# Side-chain swaps in a minibinder against an inhibitor of host transcription

Target, an inhibitor of host transcription (possibly a single domain of it): MSHSLLDFCKAYGWNISEVTMKLDGMFIHKPTGTELGSIYDLKIDVETRLKKFERQAKKDLREAELNDLVPAAIEILTVELPDAEVFKNKTMPNVKMNSIHFYIVLGKTLDSDVIVRFHHPDMTGDQVAKYTGMKVKYEVGRENNCIISGLSIEKAASVIEQVATMTGE

Starting binder, 87 residues: MSRRRRILRRLRRRARRLRRAAGGLADFVFDVILELIEALEDADDDDYDYDDDDDDSDDIDQFIILLQNMLDSLEEQLREARRRRRR

The target site combines a helix running from about Ile39 to Lys58, a strand and loop region spanning Ile16 to Phe27, and Leu6 from another helix. Much of it is hydrophobic, with charged residues such as Lys43, Glu47, Arg49 and Glu54 alongside. The binder covers it with its second and third helices.

All structures and effects on binding described here come from computation, not experiment. Each mutant carries swaps in the binder and is compared with the baseline, the best design up to that point.

## 1. Positions 53 and 66

Aspartate 53 to glutamate is paired with leucine 66 to glutamine. Asp53 is a loop residue without a steady contact, while Leu66, on the third helix, nestles among target Leu5, Ile16, Val19, Phe27 and Leu42.

The mutant scores below the baseline and has no reliable pose from which to read contacts. Burying a polar amide in that hydrophobic pocket is a plausible cost.

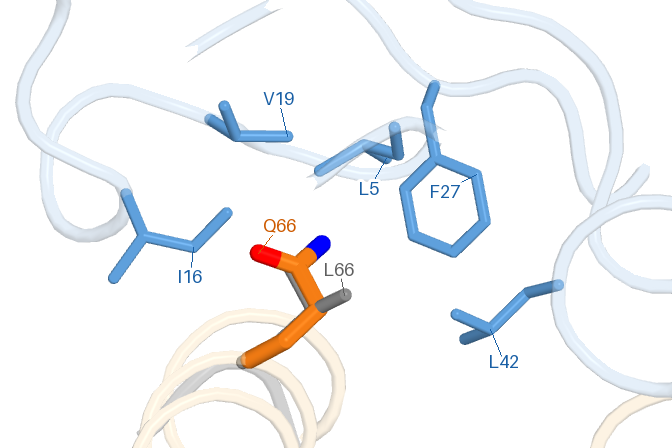
Leucine 66 to glutamine, overlaid on the earlier pose near target Ile16, Val19, Phe27 and Leu42, with the old side chain gray, the new one orange and target residues blue. Only one of the repeated predictions is pictured each time, with dashes for its possible hydrogen bonds; a bond that most other predictions lack is treated as absent in the text.

## 2. Positions 59 and 66

The swaps are aspartate 59 to methionine and leucine 66 to glycine, both on the third helix. Asp59 touches target Leu6 and forms salt bridges with target Lys10 and Arg49, and Leu66 fills its pocket.

This pair is expected to hurt binding, and its placement is uncertain. Methionine cannot form salt bridges, and glycine would empty the pocket and loosen the helix, so either could be responsible.

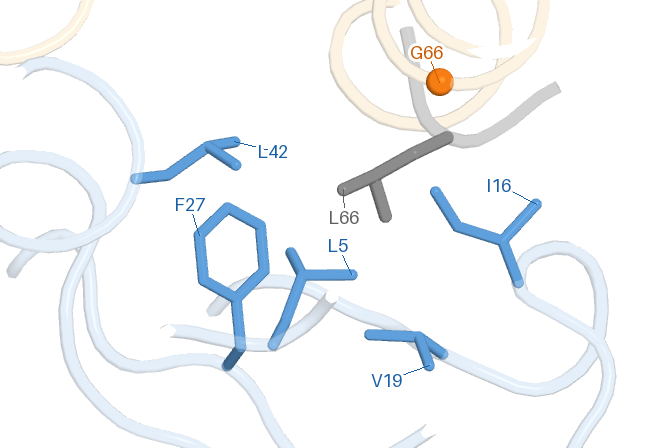
Leucine 66 to glycine, with target Leu5, Ile16, Val19, Phe27 and Leu42.

## 3. Positions 63 and 66

Phenylalanine 63 to tyrosine accompanies leucine 66 to tyrosine. Phe63 lies one turn from the pocket-filling Leu66, against target Leu6, Leu42, Val46 and Arg49.

The result falls below the baseline, with no dependable pose. Both swaps bring hydroxyl groups into largely nonpolar surroundings, and a ring at 66 may be too bulky.

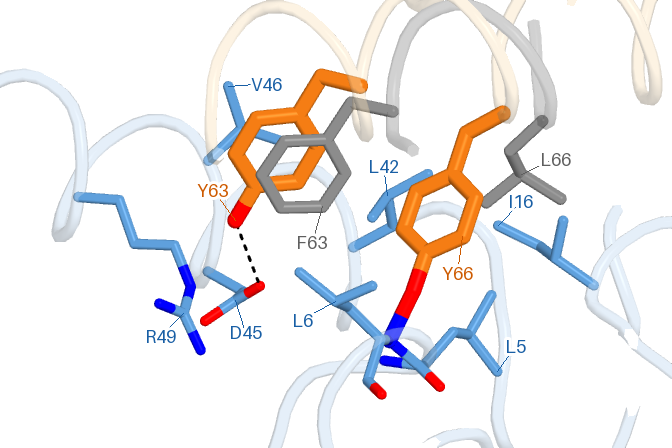
Phenylalanine 63 to tyrosine and leucine 66 to tyrosine, near target Leu6, Ile16, Leu42, Val46 and Arg49.

## 4. Positions 40 and 53

This mutant combines leucine 40 to arginine with aspartate 53 to tryptophan. Leu40, on the second helix, rests on target Leu50, and Asp53 has no regular partner.

Predicted binding weakens, and the pose is unresolved. A charge may suit this hydrophobic contact poorly, although the large ring in the loop could also contribute.

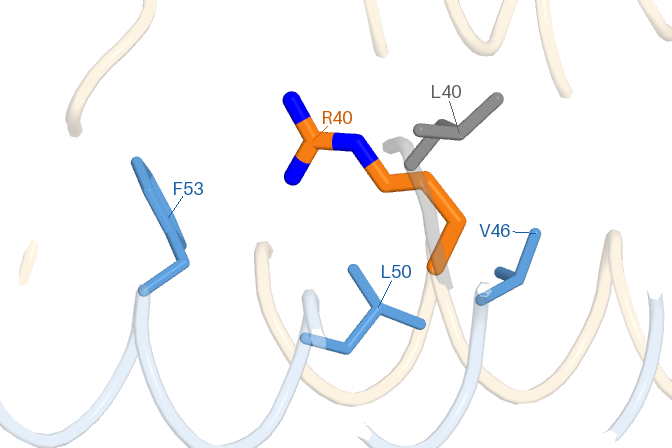
Leucine 40 to arginine, beside target Val46, Leu50 and Phe53.

## 5. Positions 43 and 74

Alanine 43 to asparagine comes with leucine 74 to phenylalanine. Ala43, on the second helix, only grazes target Leu50. Leu74, on the third, sits against target Met21 and Leu23.

Together they are expected to hurt. With no trustworthy pose, the cause stays open: asparagine favors helices less than alanine does, and phenylalanine may crowd the target.

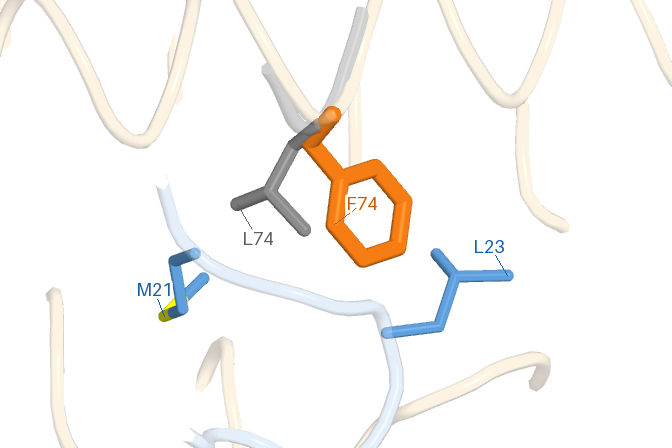
Leucine 74 to phenylalanine, with target Met21 and Leu23.

## 6. Positions 47 and 63

Here aspartate 47 to serine joins phenylalanine 63 to aspartate. Asp47 is a loop residue with no lasting contact, whereas Phe63 covers target Leu6, Leu42, Val46 and Arg49.

The mutant scores about level with the baseline and is not kept. Ser47 finds no partner, while Asp63 still touches target Val46 and forms a salt bridge with target Arg49. Binder Tyr50 reaches target Phe53, but binder Asp59 loses its bridge to target Arg49, and binder Asn69 releases target Ser17. These gains and losses may roughly cancel.

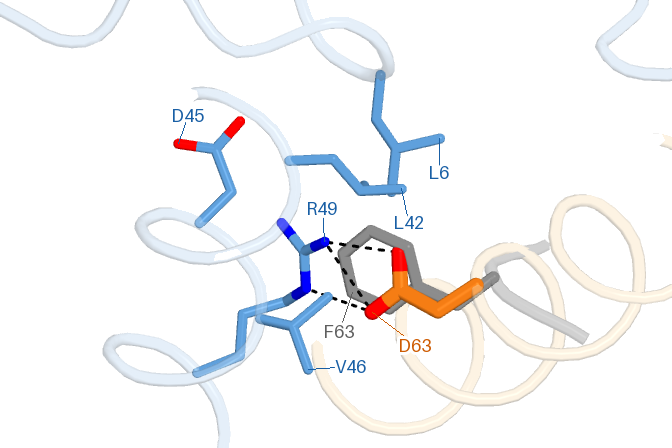
Phenylalanine 63 to aspartate, among target Leu6, Leu42, Asp45, Val46 and Arg49.

## 7. Positions 33 and 50

Isoleucine 33 to arginine is combined with tyrosine 50 to valine. Ile33, on the second helix, brushes target Met21 and Ile39, and the loop residue Tyr50 holds no steady contact.

This mutant scores far below the baseline and cannot be placed reliably. Such sparse starting contacts do not explain so large a drop, though arginine would bring a charge close to a hydrophobic patch.

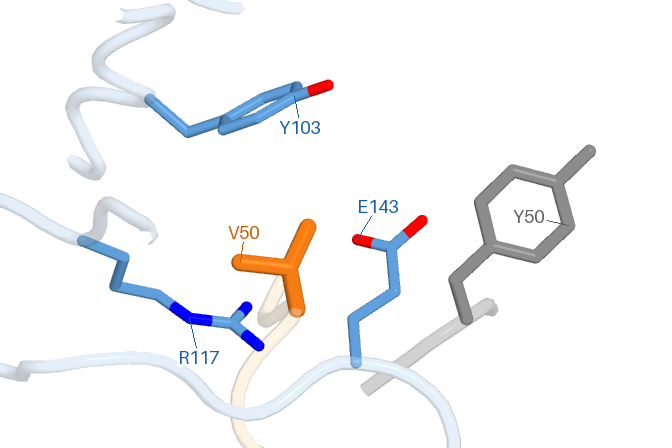
Tyrosine 50 to valine, overlaid on the earlier pose, with target Tyr103, Arg117 and Glu143 drawn.

## 8. Positions 47 and 66

The swaps are aspartate 47 to asparagine and leucine 66 to lysine. Asp47 has no regular partner, and Leu66 occupies the pocket around target Phe27.

Binding is expected to suffer, and no clear pose emerges. Lysine is the likelier cause, since burying its charge among hydrophobic residues is costly.

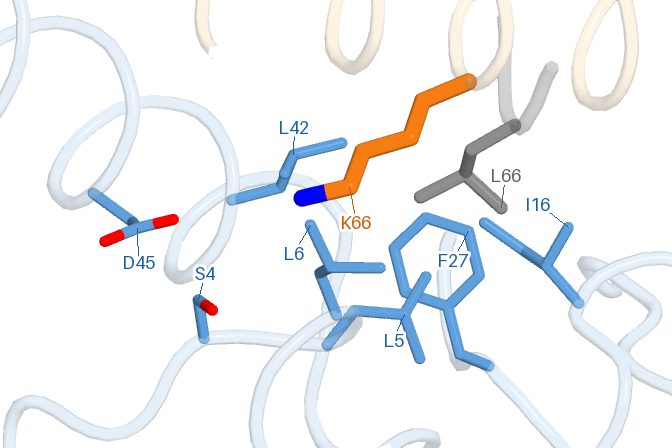
Leucine 66 to lysine, near target Leu5, Leu6, Ile16, Phe27, Leu42 and Asp45.

## 9. Positions 53 and 66

Aspartate 53 to glutamate returns, now with leucine 66 to phenylalanine. Again, only the leucine has steady contacts, those of its pocket.

The pair scores below the baseline, with an uncertain pose. Phenylalanine is nonpolar, so the pocket may select for shape as well as hydrophobicity, although the loop swap is not ruled out.

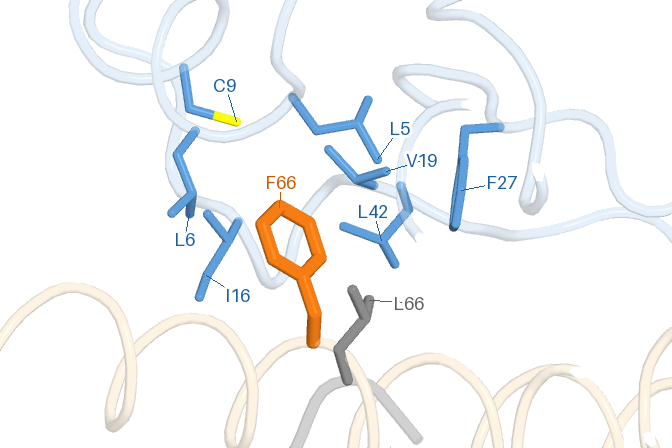
Leucine 66 to phenylalanine, among target Leu5, Ile16, Val19, Phe27 and Leu42.

## 10. Positions 36 and 58

Leucine 36 to glutamate is paired with aspartate 58 to phenylalanine. Leu36, on the second helix, meets target Leu42, Lys43 and Val46. Asp58, on the third, makes no steady contact.

A large loss in predicted binding follows, and the pose is unreliable. A carboxylate probably fits badly against target Leu42 and Val46 despite the neighboring lysine, but the effect of binder Phe58 cannot be separated out.

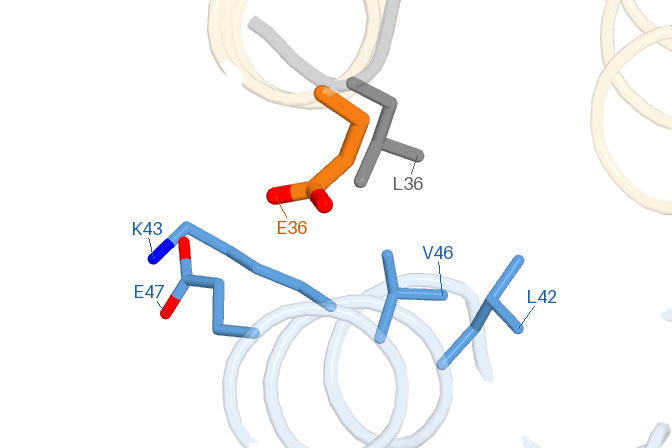
Leucine 36 to glutamate, facing target Leu42, Lys43, Val46 and Glu47.

## 11. Positions 36 and 39

Leucine 36 to isoleucine comes with alanine 39 to arginine. Leu36 contacts target Leu42, Lys43 and Val46, while Ala39, a turn further on, scarcely reaches target Leu50.

The pair is expected to help and becomes the baseline. Ile36 keeps the same partners. Binder Arg39 lies along target Leu50 and forms salt bridges with target Glu47 and Glu54, and binder Leu40 gains target Val46. The long, positively charged side chain plausibly supplies the gain, though neither swap is tested alone.

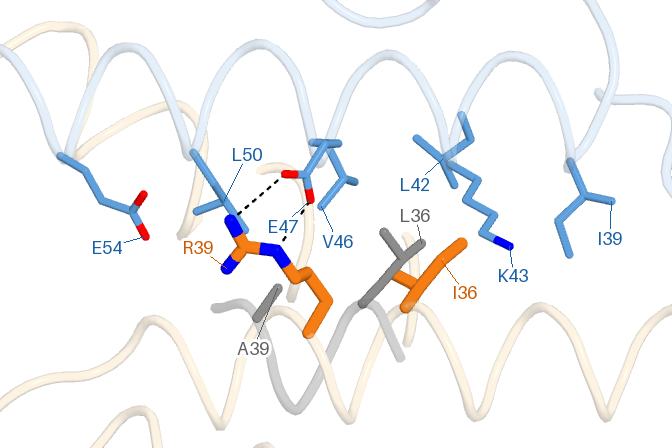
Leucine 36 to isoleucine and alanine 39 to arginine, with target Leu42, Lys43, Val46, Glu47, Leu50 and Glu54.

## 12. Positions 32 and 70

This mutant carries valine 32 to glutamine and methionine 70 to glutamine. Val32, on the second helix, touches target Ile39 and Lys43. Met70, on the third, reaches target Met21, Phe27, Ile39 and Leu42.

Predicted binding is essentially unchanged, so the baseline stands. Gln32 stays on target Ile39 and hydrogen-bonds to target Lys43. Gln70 gives up target Ile39 and Leu42 but bonds to the backbone of target Val19 and Met21, while binder Ser73 loses its bond to the latter. The new hydrogen bonds may just offset these losses.

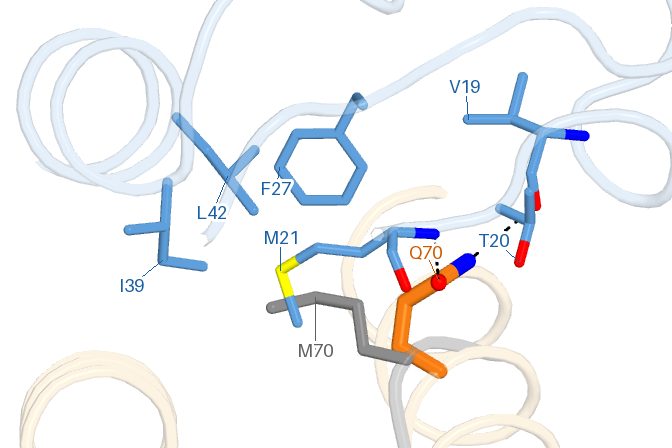
Methionine 70 to glutamine, near target Val19, Thr20, Met21, Phe27, Ile39 and Leu42.

## 13. Positions 65 and 66

Isoleucine 65 to threonine accompanies leucine 66 to alanine. Ile65 leans on target Ile16, beside the pocket that Leu66 fills.

The mutant scores below the baseline. Both new residues touch target Ile16, but Ala66 no longer reaches target Leu5, Val19, Phe27 or Leu42. An underfilled pocket is the likely cost, in keeping with a need for leucine's size and shape.

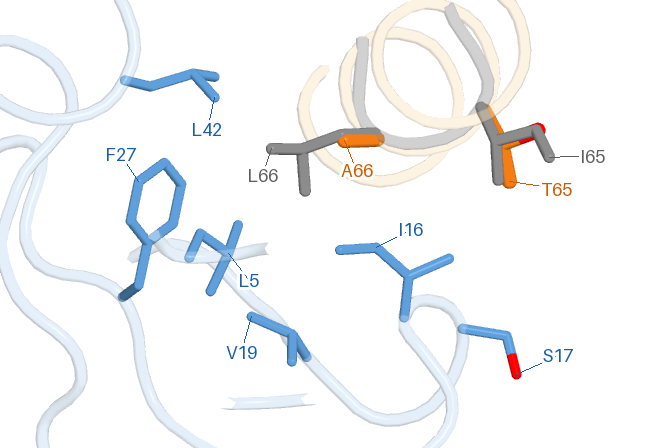
Leucine 66 to alanine and isoleucine 65 to threonine, with target Leu5, Ile16, Val19, Phe27 and Leu42.

## 14. Positions 50 and 70

Tyrosine 50 to phenylalanine is combined with methionine 70 to alanine. In the current baseline, Tyr50 skims target Phe53, and Met70 contacts target Met21, Phe27, Ile39 and Leu42.

This mutant scores above the baseline and replaces it. Binder Phe50 settles against target Phe53, while Ala70 retains only target Met21 and Phe27. Binder Val29 and Ile36 pick up target Gly25 and Ile39 respectively, and binder Leu66 loses target Leu5. Better ring packing, or closer seating of the helices around the small alanine, could explain the gain.

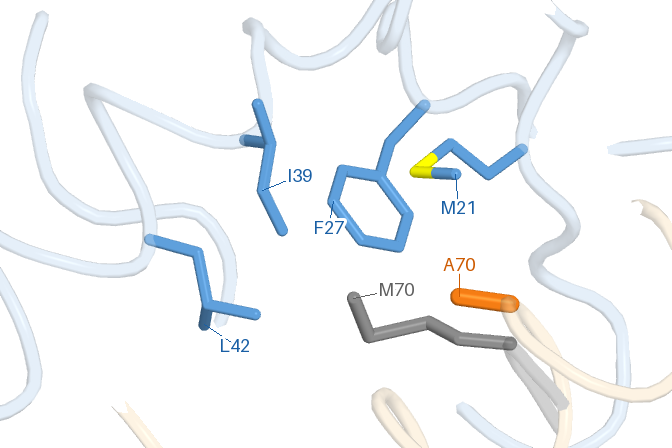
Methionine 70 to alanine, with target Met21, Phe27, Ile39 and Leu42.

## 15. Positions 46 and 56

The swaps are aspartate 46 to glutamate, on the second helix, and aspartate 56 to isoleucine, on the third. Neither aspartate has a steady contact in the current baseline.

They are expected to help, and both are kept. Glu46 still has no partner, but Ile56 fits against target Arg49, Leu50 and Phe53, and binder Tyr48 and Asp53 also gain contact with that target ring. Replacing a charge with a nonpolar side chain at this patch is the likeliest source of the gain.

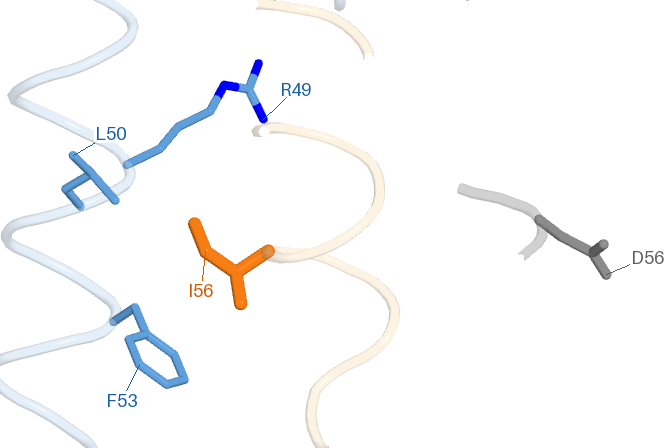
Aspartate 56 to isoleucine beside target Arg49, Leu50 and Phe53, with the old binder overlaid on the new pose.

## The resulting design

Mutant 15 is the best overall, scoring far above the start with a confidently predicted interface. It carries Ile36, Arg39, Glu46, Phe50, Ile56 and Ala70.

Final binder: MSRRRRILRRLRRRARRLRRAAGGLADFVFDVILEIIERLEDADDEDYDFDDDDDISDDIDQFIILLQNALDSLEEQLREARRRRRR

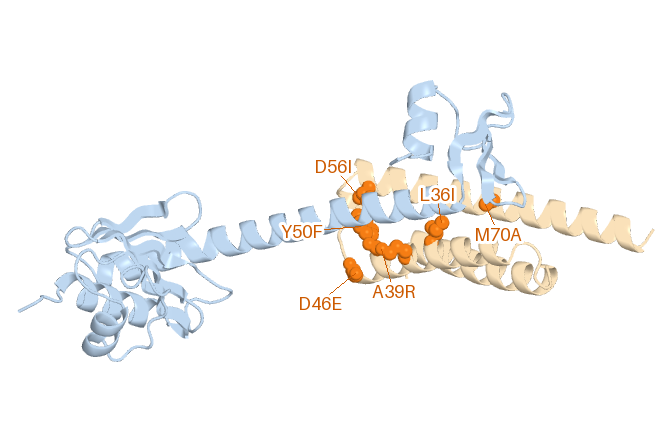
The final complex, with the target pale blue, the binder pale orange and side chains that differ from the start as orange spheres.

## What the predictions favor

The predictions favor a hydrophobic core with matched charges at its edge, though paired swaps make each assignment an inference. Binder position 66 prefers leucine in the pocket of target Ile16, Val19, Phe27 and Leu42, as every mutant replacing it scores lower. Position 36 suits a branched nonpolar residue against target Leu42 and Val46. Arginine at 39 complements target Glu47 and Glu54, while isoleucine at 56 and phenylalanine at 50 cover the patch around target Phe53.

Binder positions 32, 63 and 70 are more forgiving: they tolerate polar residues that find a partner, and 70 also accepts alanine. The predictions argue against polar, aromatic or very small residues at 66 and an acid at 36. More tentatively, they disfavor arginine at 33 or 40 and support keeping binder Asp59 and Leu74.